Designing a minibinder for cytochrome c oxidase subunit 6B-like protein new16

The target is cytochrome c oxidase subunit 6B-like protein new16 from Golovinomyces cichoracearum. Its site is a helical stretch that mixes charged and nonpolar side chains, and the binder is a helical protein of 94 residues.

Target sequence: MAPTFFTTSTSTATATIAPDRSKREKCWLARDNFFSCLDKHNIVDSIREKNKVDKVCRNENTSFEADCISSWVTYFKQRRVAEWKKSQAIEKLEAEGAVRLEGQLPPPPVKR

Starting binder: SRARRRAKRRLRNALLIALGILVKHGGPRMARVGKRVRRHIRRAVRRNDFRRARRIASTLERLVRIIPLSRSQRRSARRALRAARRRIRRLARQ

The predicted pose of the binder on its target:
């Protein structure tokens, strides 16, 4: 499973203030292509796993770093990790109520 | 006992306060799940499932670190979660 929401760019719209629309779109496409490669290889934190990135996603990372200014590259890489951590915590909160996997019916209403 | 019922209400309310801050500022997915998590909190406290209440509190604490909150919002959420943990410890004692 490879969630695509790591590439949600709406909240980063301020990073697209660069005057050249064509360059901004190239950056976003290269970012999405790189993150797709990371998803395929189960890499969340591309900064910490640089060696693996260089082995399996080198071309995609090179293009991403070439098409985006360096501060945007760092920001997008860090944001991917933060969004993944948020997703994991939300899944854990949701799971706290879903204990039906043991074949148990929902508990009866608590009487007073 | 009246004291125990009051402590349970205060625990429930503290967790709901922290969750409310996170739902309001945590983005669309957090907002979508907020209703279900409120039900989980109420059920856990009602059933004296303080192990689950503790797990929920811990996960909310993690989200307070991750979600971009103002200094005031983060302080308020942390205060509520500290109060919740104190009440869990008290309520879980035999």
């Amino acid at each position: 499973m490879a969630p695509t929401f790591f590439t949600t760019s709406t909240s980063t719209a301020t990073a697209t203030i660069a005057p050249d629309r064509s360059k901004r779109e190239k950056c976003w496409l290269a970012r999405d292509n790189f993150f797709s490669c990371l998803d395929k290889h189960n890499i969340v934190d591309s900064i910490r796993e640089k060696n693996k990135v260089d082995k399996v996603c080198r071309n995609e990372n090179t293009s991403f770093e070439a098409d985006c200014i360096s501060s945007w590259v760092t920001y997008f890489k860090q944001r991917r990790v933060a969004e993944w951590k948020k997703s994991q915590a939300i899944e854990k909160l949701e799971a706290e109520g879903a204990v039906r996997l043991e074949g148990q019916l929902p508990p009866p209403p608590v009487k007073r | 006992s009246r004291a125990r019922r009051r402590a349970k209400r205060r625990l429930r309310n503290a967790l709901l306060i922290a969750l409310g801050i996170l739902v309001k500022h945590g983005g669309p997915r957090m907002a979508r799940v907020g209703k279900r998590v409120r039900r989980h909190i109420r059920r856990a406290v009602r059933r004296n499932d303080f192990r689950r209440a503790r797990r929920i509190a811990s996960t909310l604490e993690r989200l307070v670190r991750i979600i971009p909150l103002s200094r005031s919002q983060r302080r308020s959420a942390r205060r509520a979660l500290r109060a919740a943990r104190r009440r869990i410890r008290r309520l879980a004692r035999q």

Every structure and outcome here reflects a computer prediction, not a laboratory measurement. Each variant is built on and compared with the baseline, the best design so far. Target residues are marked as such; all others belong to the binder.

1. Problem: His40 lies against target Glu96 and Gly97 and hydrogen-bonds to the target backbone, while Arg62 sits near the like-charged target Lys92. True or false: His40 to Met with Arg62 to Glu weakens predicted binding. Solution: False; predicted binding strengthens, and this variant becomes the baseline. Met40 keeps the packing without the hydrogen bonds, and Glu62 forms a salt bridge with target Lys92. Turning repulsion into attraction probably helps, though neither substitution is tested alone.

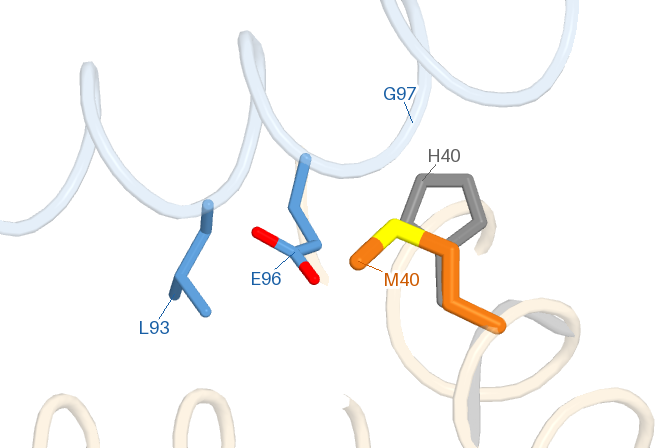
His40 to Met beside target Leu93, Glu96 and Gly97, with the old side chain gray, the new one orange and target residues blue. The close-ups each come from a single predicted structure, whose polar contacts are dashed; the text counts only contacts that most of the models share.

2. Problem: Met40 touches target Glu96 and Gly97, Glu62 pairs with target Lys92, and Arg78 has no lasting contact. Are Met40 to Gln, Glu62 to Arg and Arg78 to Leu deleterious to predicted binding? Solution: Yes, they are. Gln40 packs only against target Glu96, and Arg62 again faces target Lys92, which Thr59 stops touching. The restored repulsion is a likely contributor.

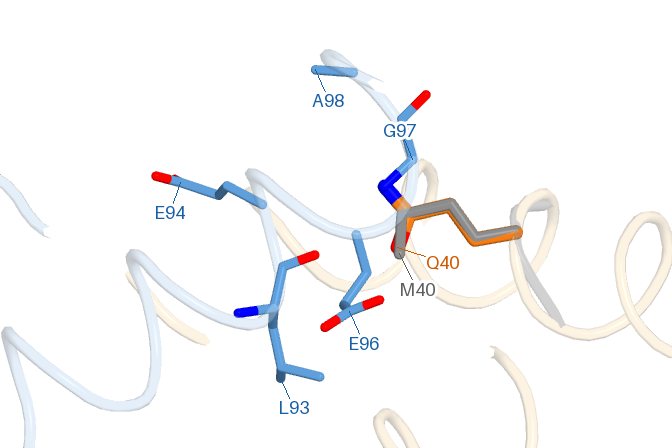
Met40 to Gln, with target Glu94, Glu96 and Gly97.

3. Problem: In helix 2, Arg29 hydrogen-bonds to target Ser87, rests on target Ile90 and pairs with target Glu94; Met40 covers target Glu96 and Gly97. How does predicted affinity change with Arg29 to Phe and Met40 to Arg? Solution: It falls sharply, and no reliable complex emerges. Phenylalanine can supply neither the hydrogen bond nor the salt bridge, which may explain part of the loss.

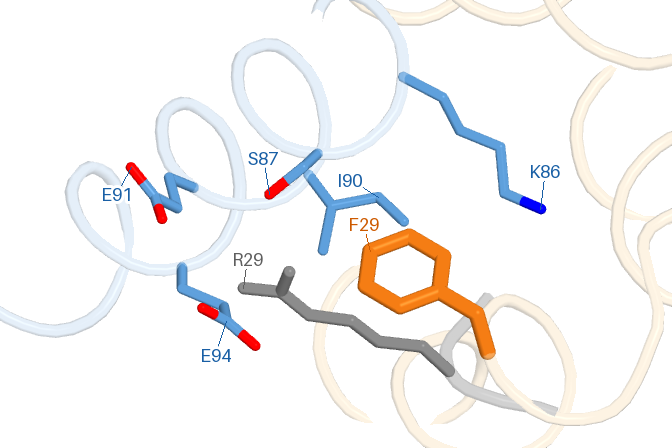
Arg29 to Phe, overlaid on the baseline complex near target Ser87, Ile90 and Glu94.

4. Problem: Arg52, in helix 3, bonds to both the side chain and backbone of target Glu96; Arg4 and Asn48 lack stable contacts. True or false: Arg4 to Gln, Asn48 to Gly and Arg52 to Tyr make a weaker predicted binder. Solution: True. The binder shifts, with Tyr52 against target Leu93, Glu96, Gly97 and Arg100. Arg36 gains a salt bridge to target Glu94 as Arg29 loses its own, and Arg29 and Met30 leave target Ile90. The new contacts apparently fail to repay those lost.

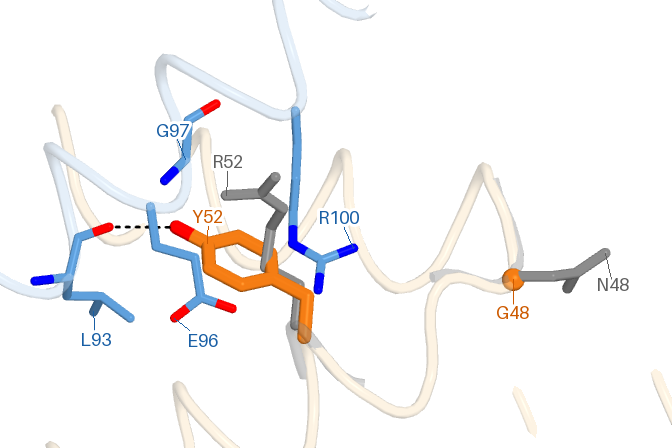
Arg52 to Tyr and Asn48 to Gly, with target Leu93, Glu96, Gly97 and Arg100.

5. Problem: Arg52 pairs with target Glu96, whereas Leu91, in helix 4, is off the interface. Is Arg52 to Met with Leu91 to Tyr deleterious to modelled binding? Solution: Yes, severely, and the binder's placement becomes uncertain. Methionine is long but uncharged, so the missing salt bridge is a plausible cause, although Tyr91 may also matter.

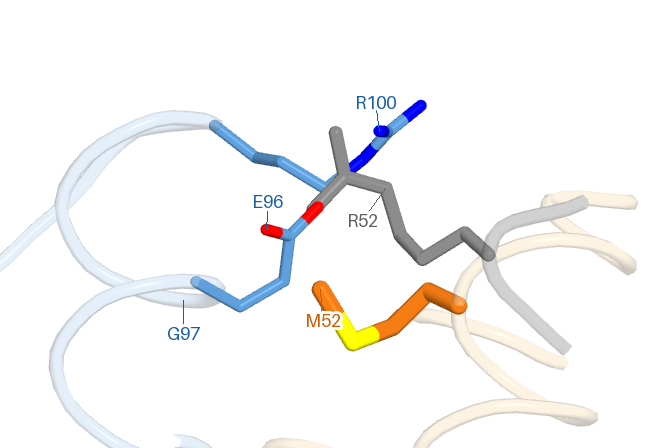
Arg52 to Met, with target Glu96, Gly97 and Arg100.

6. Problem: Arg29 engages target Ser87, Ile90 and Glu94, Leu63 lies against target Lys86 and Ala89, and Leu91 has no regular partner. What happens to predicted affinity with Arg29 to Asp, Leu63 to Gln and Leu91 to Arg? Solution: It drops steeply, leaving no dependable structure to inspect. Aspartate would bring negative charge toward target Glu94, and glutamine would make a nonpolar contact polar; either could hurt.

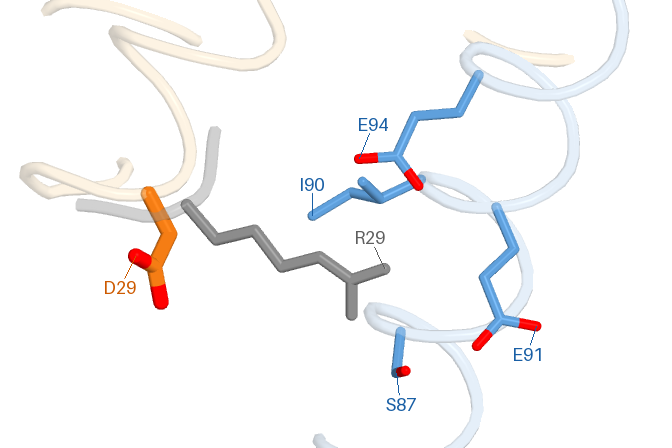
Arg29 to Asp, overlaid on the baseline complex near target Ser87, Ile90, Glu91 and Glu94.

7. Problem: Arg52 and Arg55 both form salt bridges with target Glu96, while Arg47 makes no consistent contact. True or false: Arg47 to Met, Arg52 to Ser and Arg55 to Gly weaken computed binding. Solution: True. Ser52 hydrogen-bonds to target Arg100, Gly55 only grazes target Glu96, and Thr59 loses target Lys92. Stripping the acidic side chain of its positive partners is the likely cost.

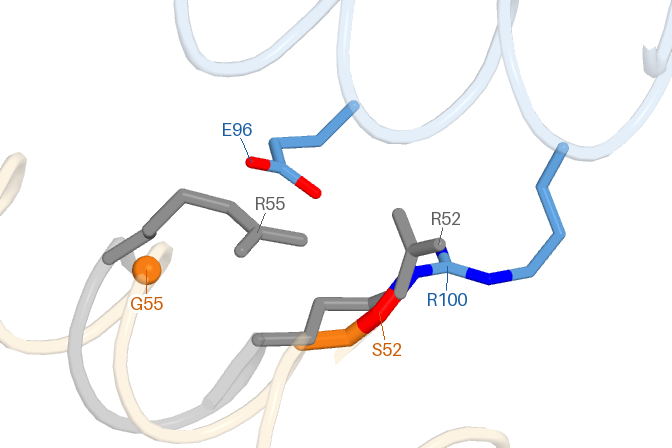
Arg52 to Ser and Arg55 to Gly, with target Glu96 and Arg100.

8. Problem: Arg36 just brushes target Glu94, and Arg52 holds target Glu96. Is Arg36 to Gly with Arg52 to Ile deleterious to predicted binding? Solution: Yes, it is. Ile52 leans on target Arg100 but gives up the bonds to target Glu96, and Thr59 again loses target Lys92. Packing seems a poor replacement for the charge pair, and the flexible glycine may also loosen helix 2.

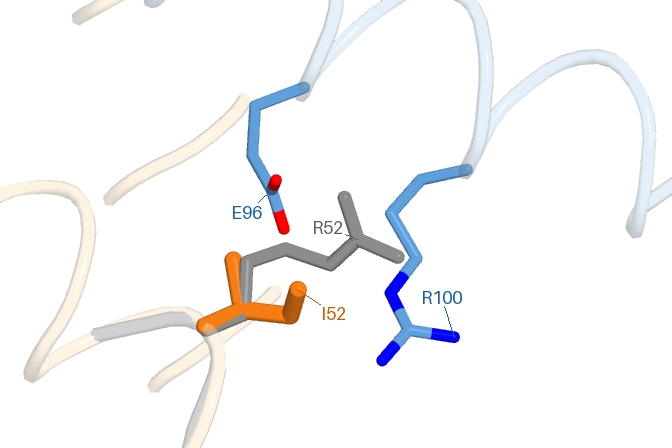
Arg52 to Ile, with target Glu96 and Arg100.

9. Problem: Met30 rests on target Ile90, and the binder's Arg93 has no stable contact. How does predicted affinity respond to Met30 to Tyr and Arg93 to Tyr? Solution: It falls greatly, and the complex cannot be modelled with confidence. A rigid ring may not fit where flexible methionine does, but no contacts are available to confirm this.

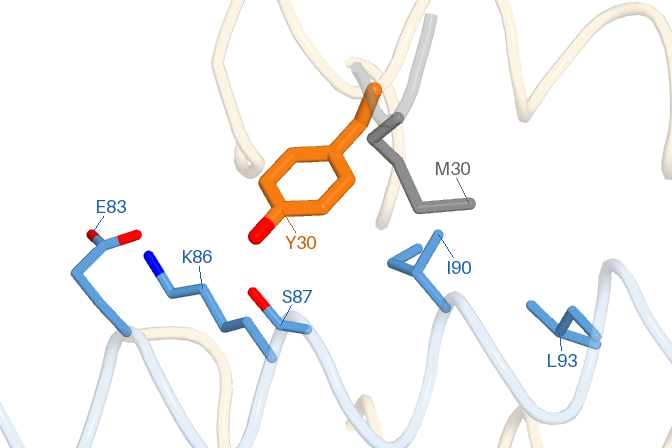
Met30 to Tyr, with target Lys86, Ser87 and Ile90.

10. Problem: In helix 3, Arg55 pairs with target Glu96 and Leu60 touches target Leu93. True or false: Arg55 to Gln with Leu60 to His gives a weaker predicted binder. Solution: True, by a wide margin, and the binder finds no convincing position. Glutamine removes a charge and histidine puts a polar ring in a leucine-to-leucine contact, so both may contribute.

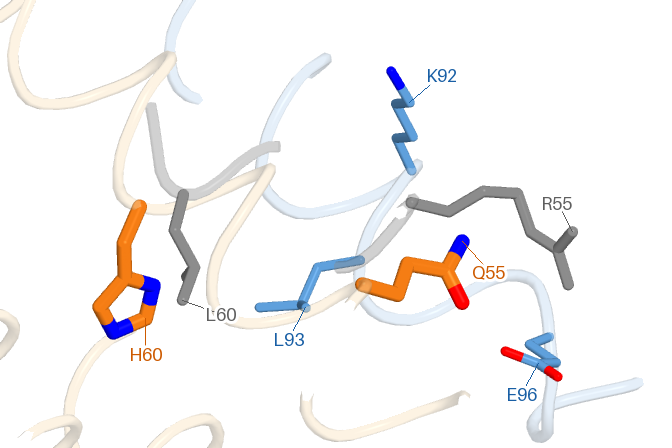
Arg55 to Gln and Leu60 to His, with target Lys92, Leu93 and Glu96.

11. Problem: Ile56 skims target Leu93 and Glu96, Ile66 nestles against target Ala82, Lys85 and Lys86, and the terminal Gln94 has no lasting contact. Are Ile56 to Leu, Ile66 to Lys and Gln94 to Ile deleterious to modelled binding? Solution: Yes, strongly, with no trustworthy arrangement predicted. Lys66 would sit beside the target's lysines, making repulsion a reasonable suspect.

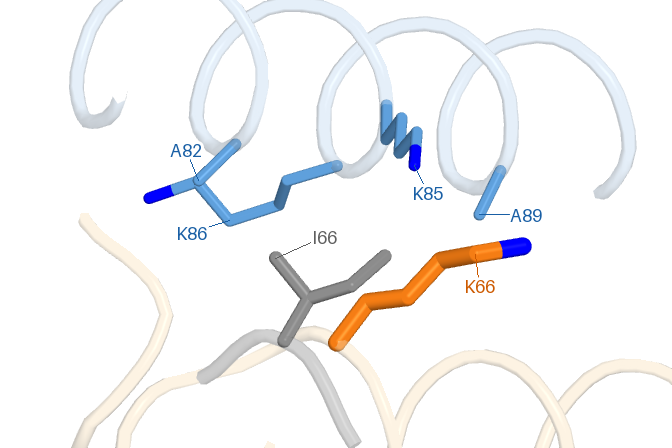
Ile66 to Lys, with target Ala82, Lys85, Lys86 and Ala89.

12. Problem: Thr59 meets target Ala89, Lys92 and Leu93, while the loop residue Asp49 has no regular partner. How does predicted affinity change with Asp49 to Glu and Thr59 to Ile? Solution: It rises, and both substitutions enter the baseline. Ile59 touches the same residues, and Glu49 makes no stable contact here. Replacing threonine's hydroxyl with hydrocarbon probably suits this largely nonpolar patch.

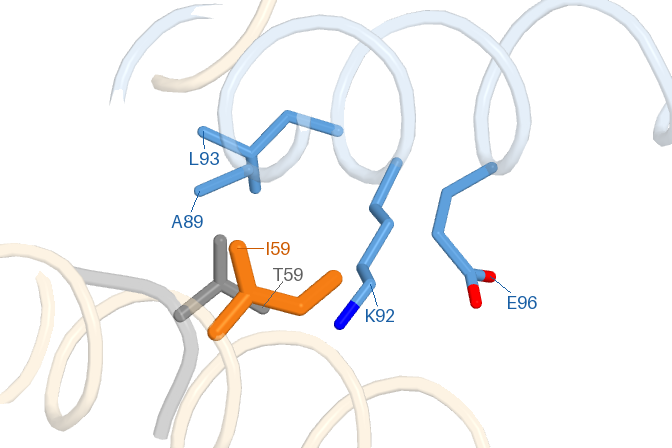
Thr59 to Ile, with target Ala89, Lys92 and Leu93.

13. Problem: Ile66 sits against target Ala82, Lys85 and Lys86; Ala44 and Arg47, in helix 2, lack persistent contacts. True or false: Ala44 to Gly, Arg47 to Phe and Ile66 to Val weaken predicted binding. Solution: False; predicted binding strengthens, and all three are carried forward. Val66 keeps the packing and adds a backbone hydrogen bond to target Arg79, while Phe47 grazes target Arg100. Arg29 gains a salt bridge with target Glu91 and Val33 reaches target Leu93, though Arg52 loses its hydrogen bond to the target backbone. The binder may seat better, but no single substitution can take the credit.

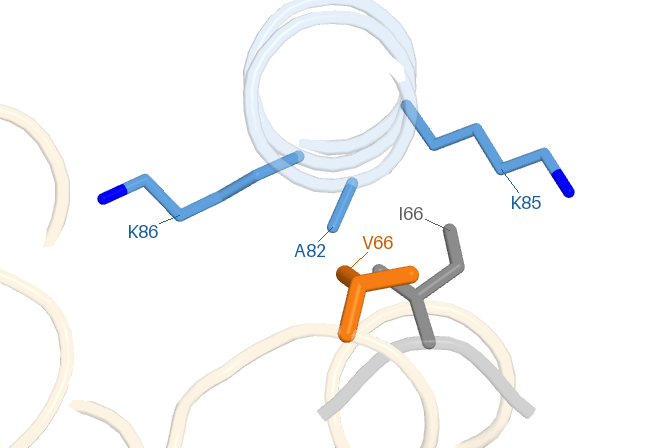
Ile66 to Val, with target Ala82, Lys85 and Lys86.

14. Problem: Arg29 now engages target Ser87, Ile90, Glu91 and Glu94, and Arg55 pairs with target Glu96. Is Arg29 to Lys with Arg55 to His deleterious to computed binding? Solution: Yes. Lys29 keeps only the contact with target Ile90, and His55 trades the salt bridge for a hydrogen bond and packing. Positive charge alone seems insufficient at position 29, where arginine's broad guanidinium group can reach several partners.

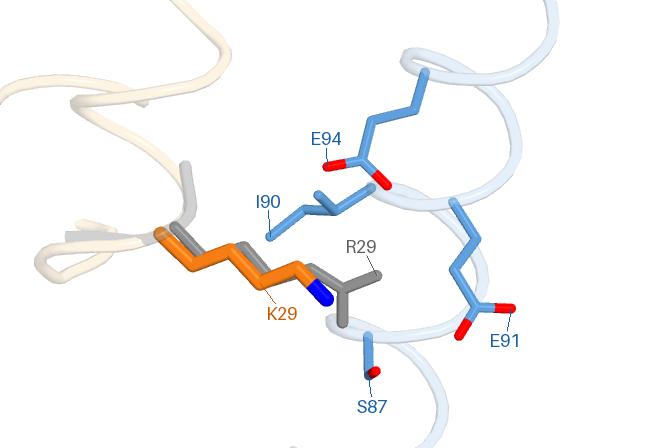
Arg29 to Lys, with target Ser87, Ile90, Glu91 and Glu94.

15. Problem: Val33 touches target Ile90, Leu93 and Glu94, and Leu63 touches target Lys86 and Ala89. What do Val33 to Ile and Leu63 to Phe do to predicted affinity? Solution: It falls. Phe63 additionally reaches target Ile90 and Leu93, but Ile33 loses target Glu94, Arg29 loses target Glu91, Met30 leaves target Ile90 and Ile67 leaves target Lys86. The added bulk may push neighbors off their partners.

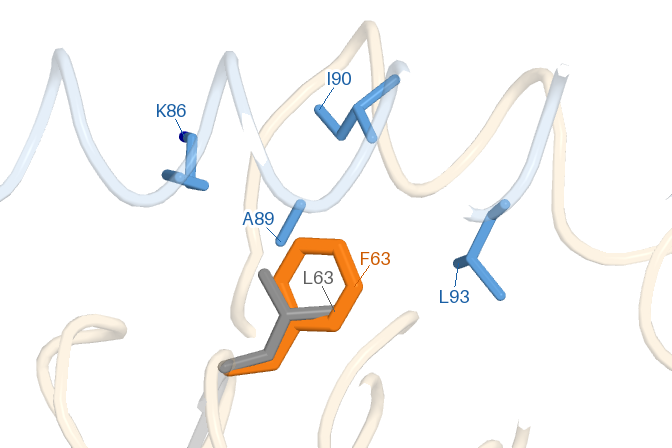
Leu63 to Phe, with target Lys86, Ala89, Ile90 and Leu93.

16. Problem: Glu62 pairs with target Lys92, and nearby Ser58 has no stable contact. True or false: Ser58 to Asn with Glu62 to Leu makes a weaker predicted binder. Solution: True. Leu62 hardly reaches target Ala89 and Lys92, and the salt bridge is gone, although Arg52 regains its hydrogen bond to the target backbone. Together with variants 1 and 2, this suggests that position 62 benefits from negative charge.

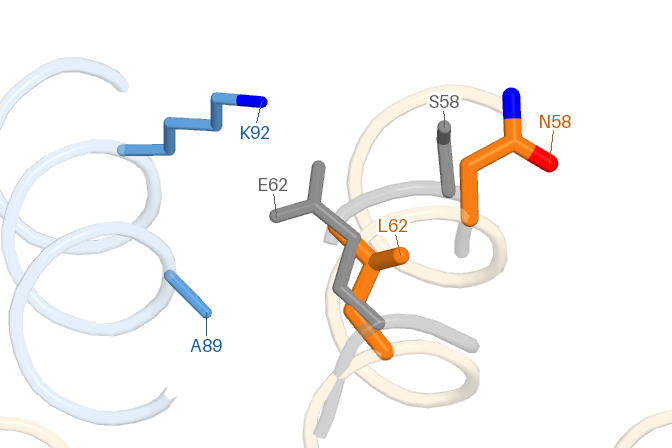
Glu62 to Leu and Ser58 to Asn, with target Ala89 and Lys92.

17. Problem: Phe47 lightly touches target Arg100, and the loop residue Ile67 rests on target Lys86. Is Phe47 to Tyr with Ile67 to Val deleterious to predicted binding? Solution: Yes, severely; the binder can no longer be placed reliably. A shorter side chain may lose some packing, but the contacts do not explain so large an effect from such conservative substitutions.

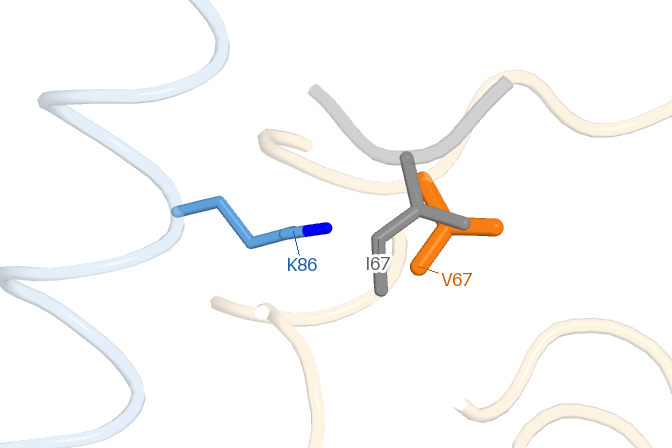
Ile67 to Val, overlaid on the baseline complex near target Lys86.

18. Problem: Along helix 2, Met30 meets target Ile90 and Val37 meets target Leu93. How does predicted affinity change with Met30 to Trp and Val37 to Asp? Solution: It plunges, and no credible complex results. Burying aspartate's charge against leucine is probably costly, and tryptophan, like tyrosine earlier, may be too bulky at position 30.

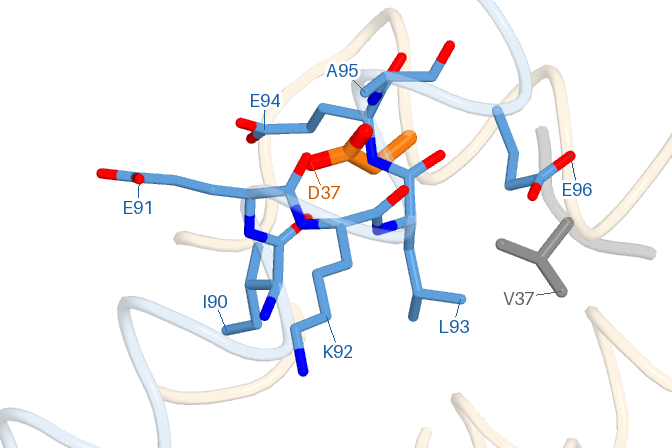
Val37 to Asp, overlaid on the baseline complex near target Ile90, Leu93 and Glu94.

19. Problem: Gly26, in helix 1, makes a backbone hydrogen bond to target Lys86, and Arg43 lies near the like-charged target Arg100. True or false: Gly26 to His with Arg43 to Lys weakens modelled binding. Solution: True, and greatly. His26 makes no lasting contact, and Arg29 loses its bonds to target Ser87 and Glu91. Lys43 leaves the charge mismatch unchanged, so the likelier cause is a side chain where glycine allowed a close approach.

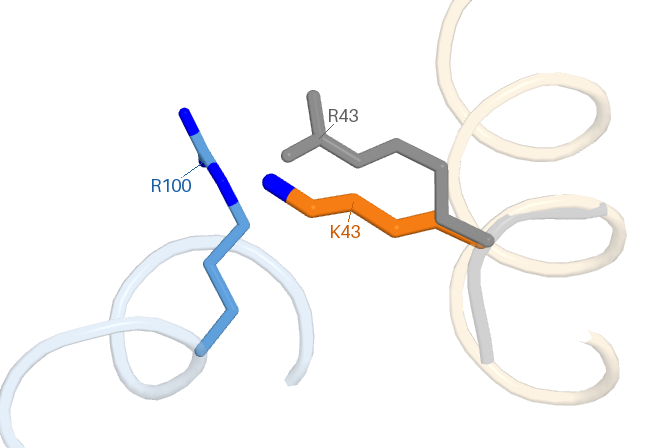
Arg43 to Lys, with target Arg100.

The best design overall is variant 13, whose predicted binding is far better than the starting binder's and whose interface is modelled with confidence. It carries His40 to Met, Ala44 to Gly, Arg47 to Phe, Asp49 to Glu, Thr59 to Ile, Arg62 to Glu and Ile66 to Val.

Final binder: SRARRRAKRRLRNALLIALGILVKHGGPRMARVGKRVRRMIRRGVRFNEFRRARRIASILEELVRVIPLSRSQRRSARRALRAARRRIRRLARQ

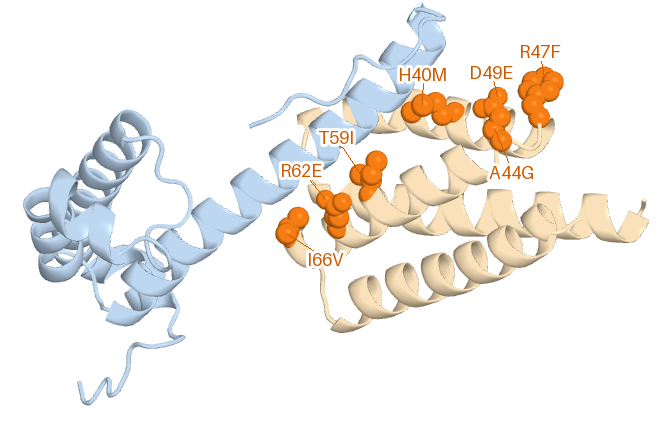
The whole final complex, with the target pale blue, the binder pale orange and side chains that differ from the start as orange spheres.

Because substitutions always come in groups, the preferences of individual positions are inferences. The predictions favor a nonpolar face of moderate bulk on helices 2 and 3. Met30, Val33, Val37, Ile59 and Leu63 together cover target Ala89, Ile90 and Leu93. Met40 caps one end at target Glu96 and Gly97, while Val66, Ile67 and the backbone of Gly26 meet target Lys86 at the other.

Around that face, the predictions favor complementary charges: arginine at 29 for target Glu91 and Glu94, arginines at 52 and 55 for target Glu96, and glutamate at 62 for target Lys92. In the final complex, Glu49 also pairs with target Arg100. They disfavor replacing those arginines or Glu62, putting polar or charged side chains at 37, 60, 63 or 66, adding aromatic bulk at 30 or 63, and crowding position 26 with a large side chain.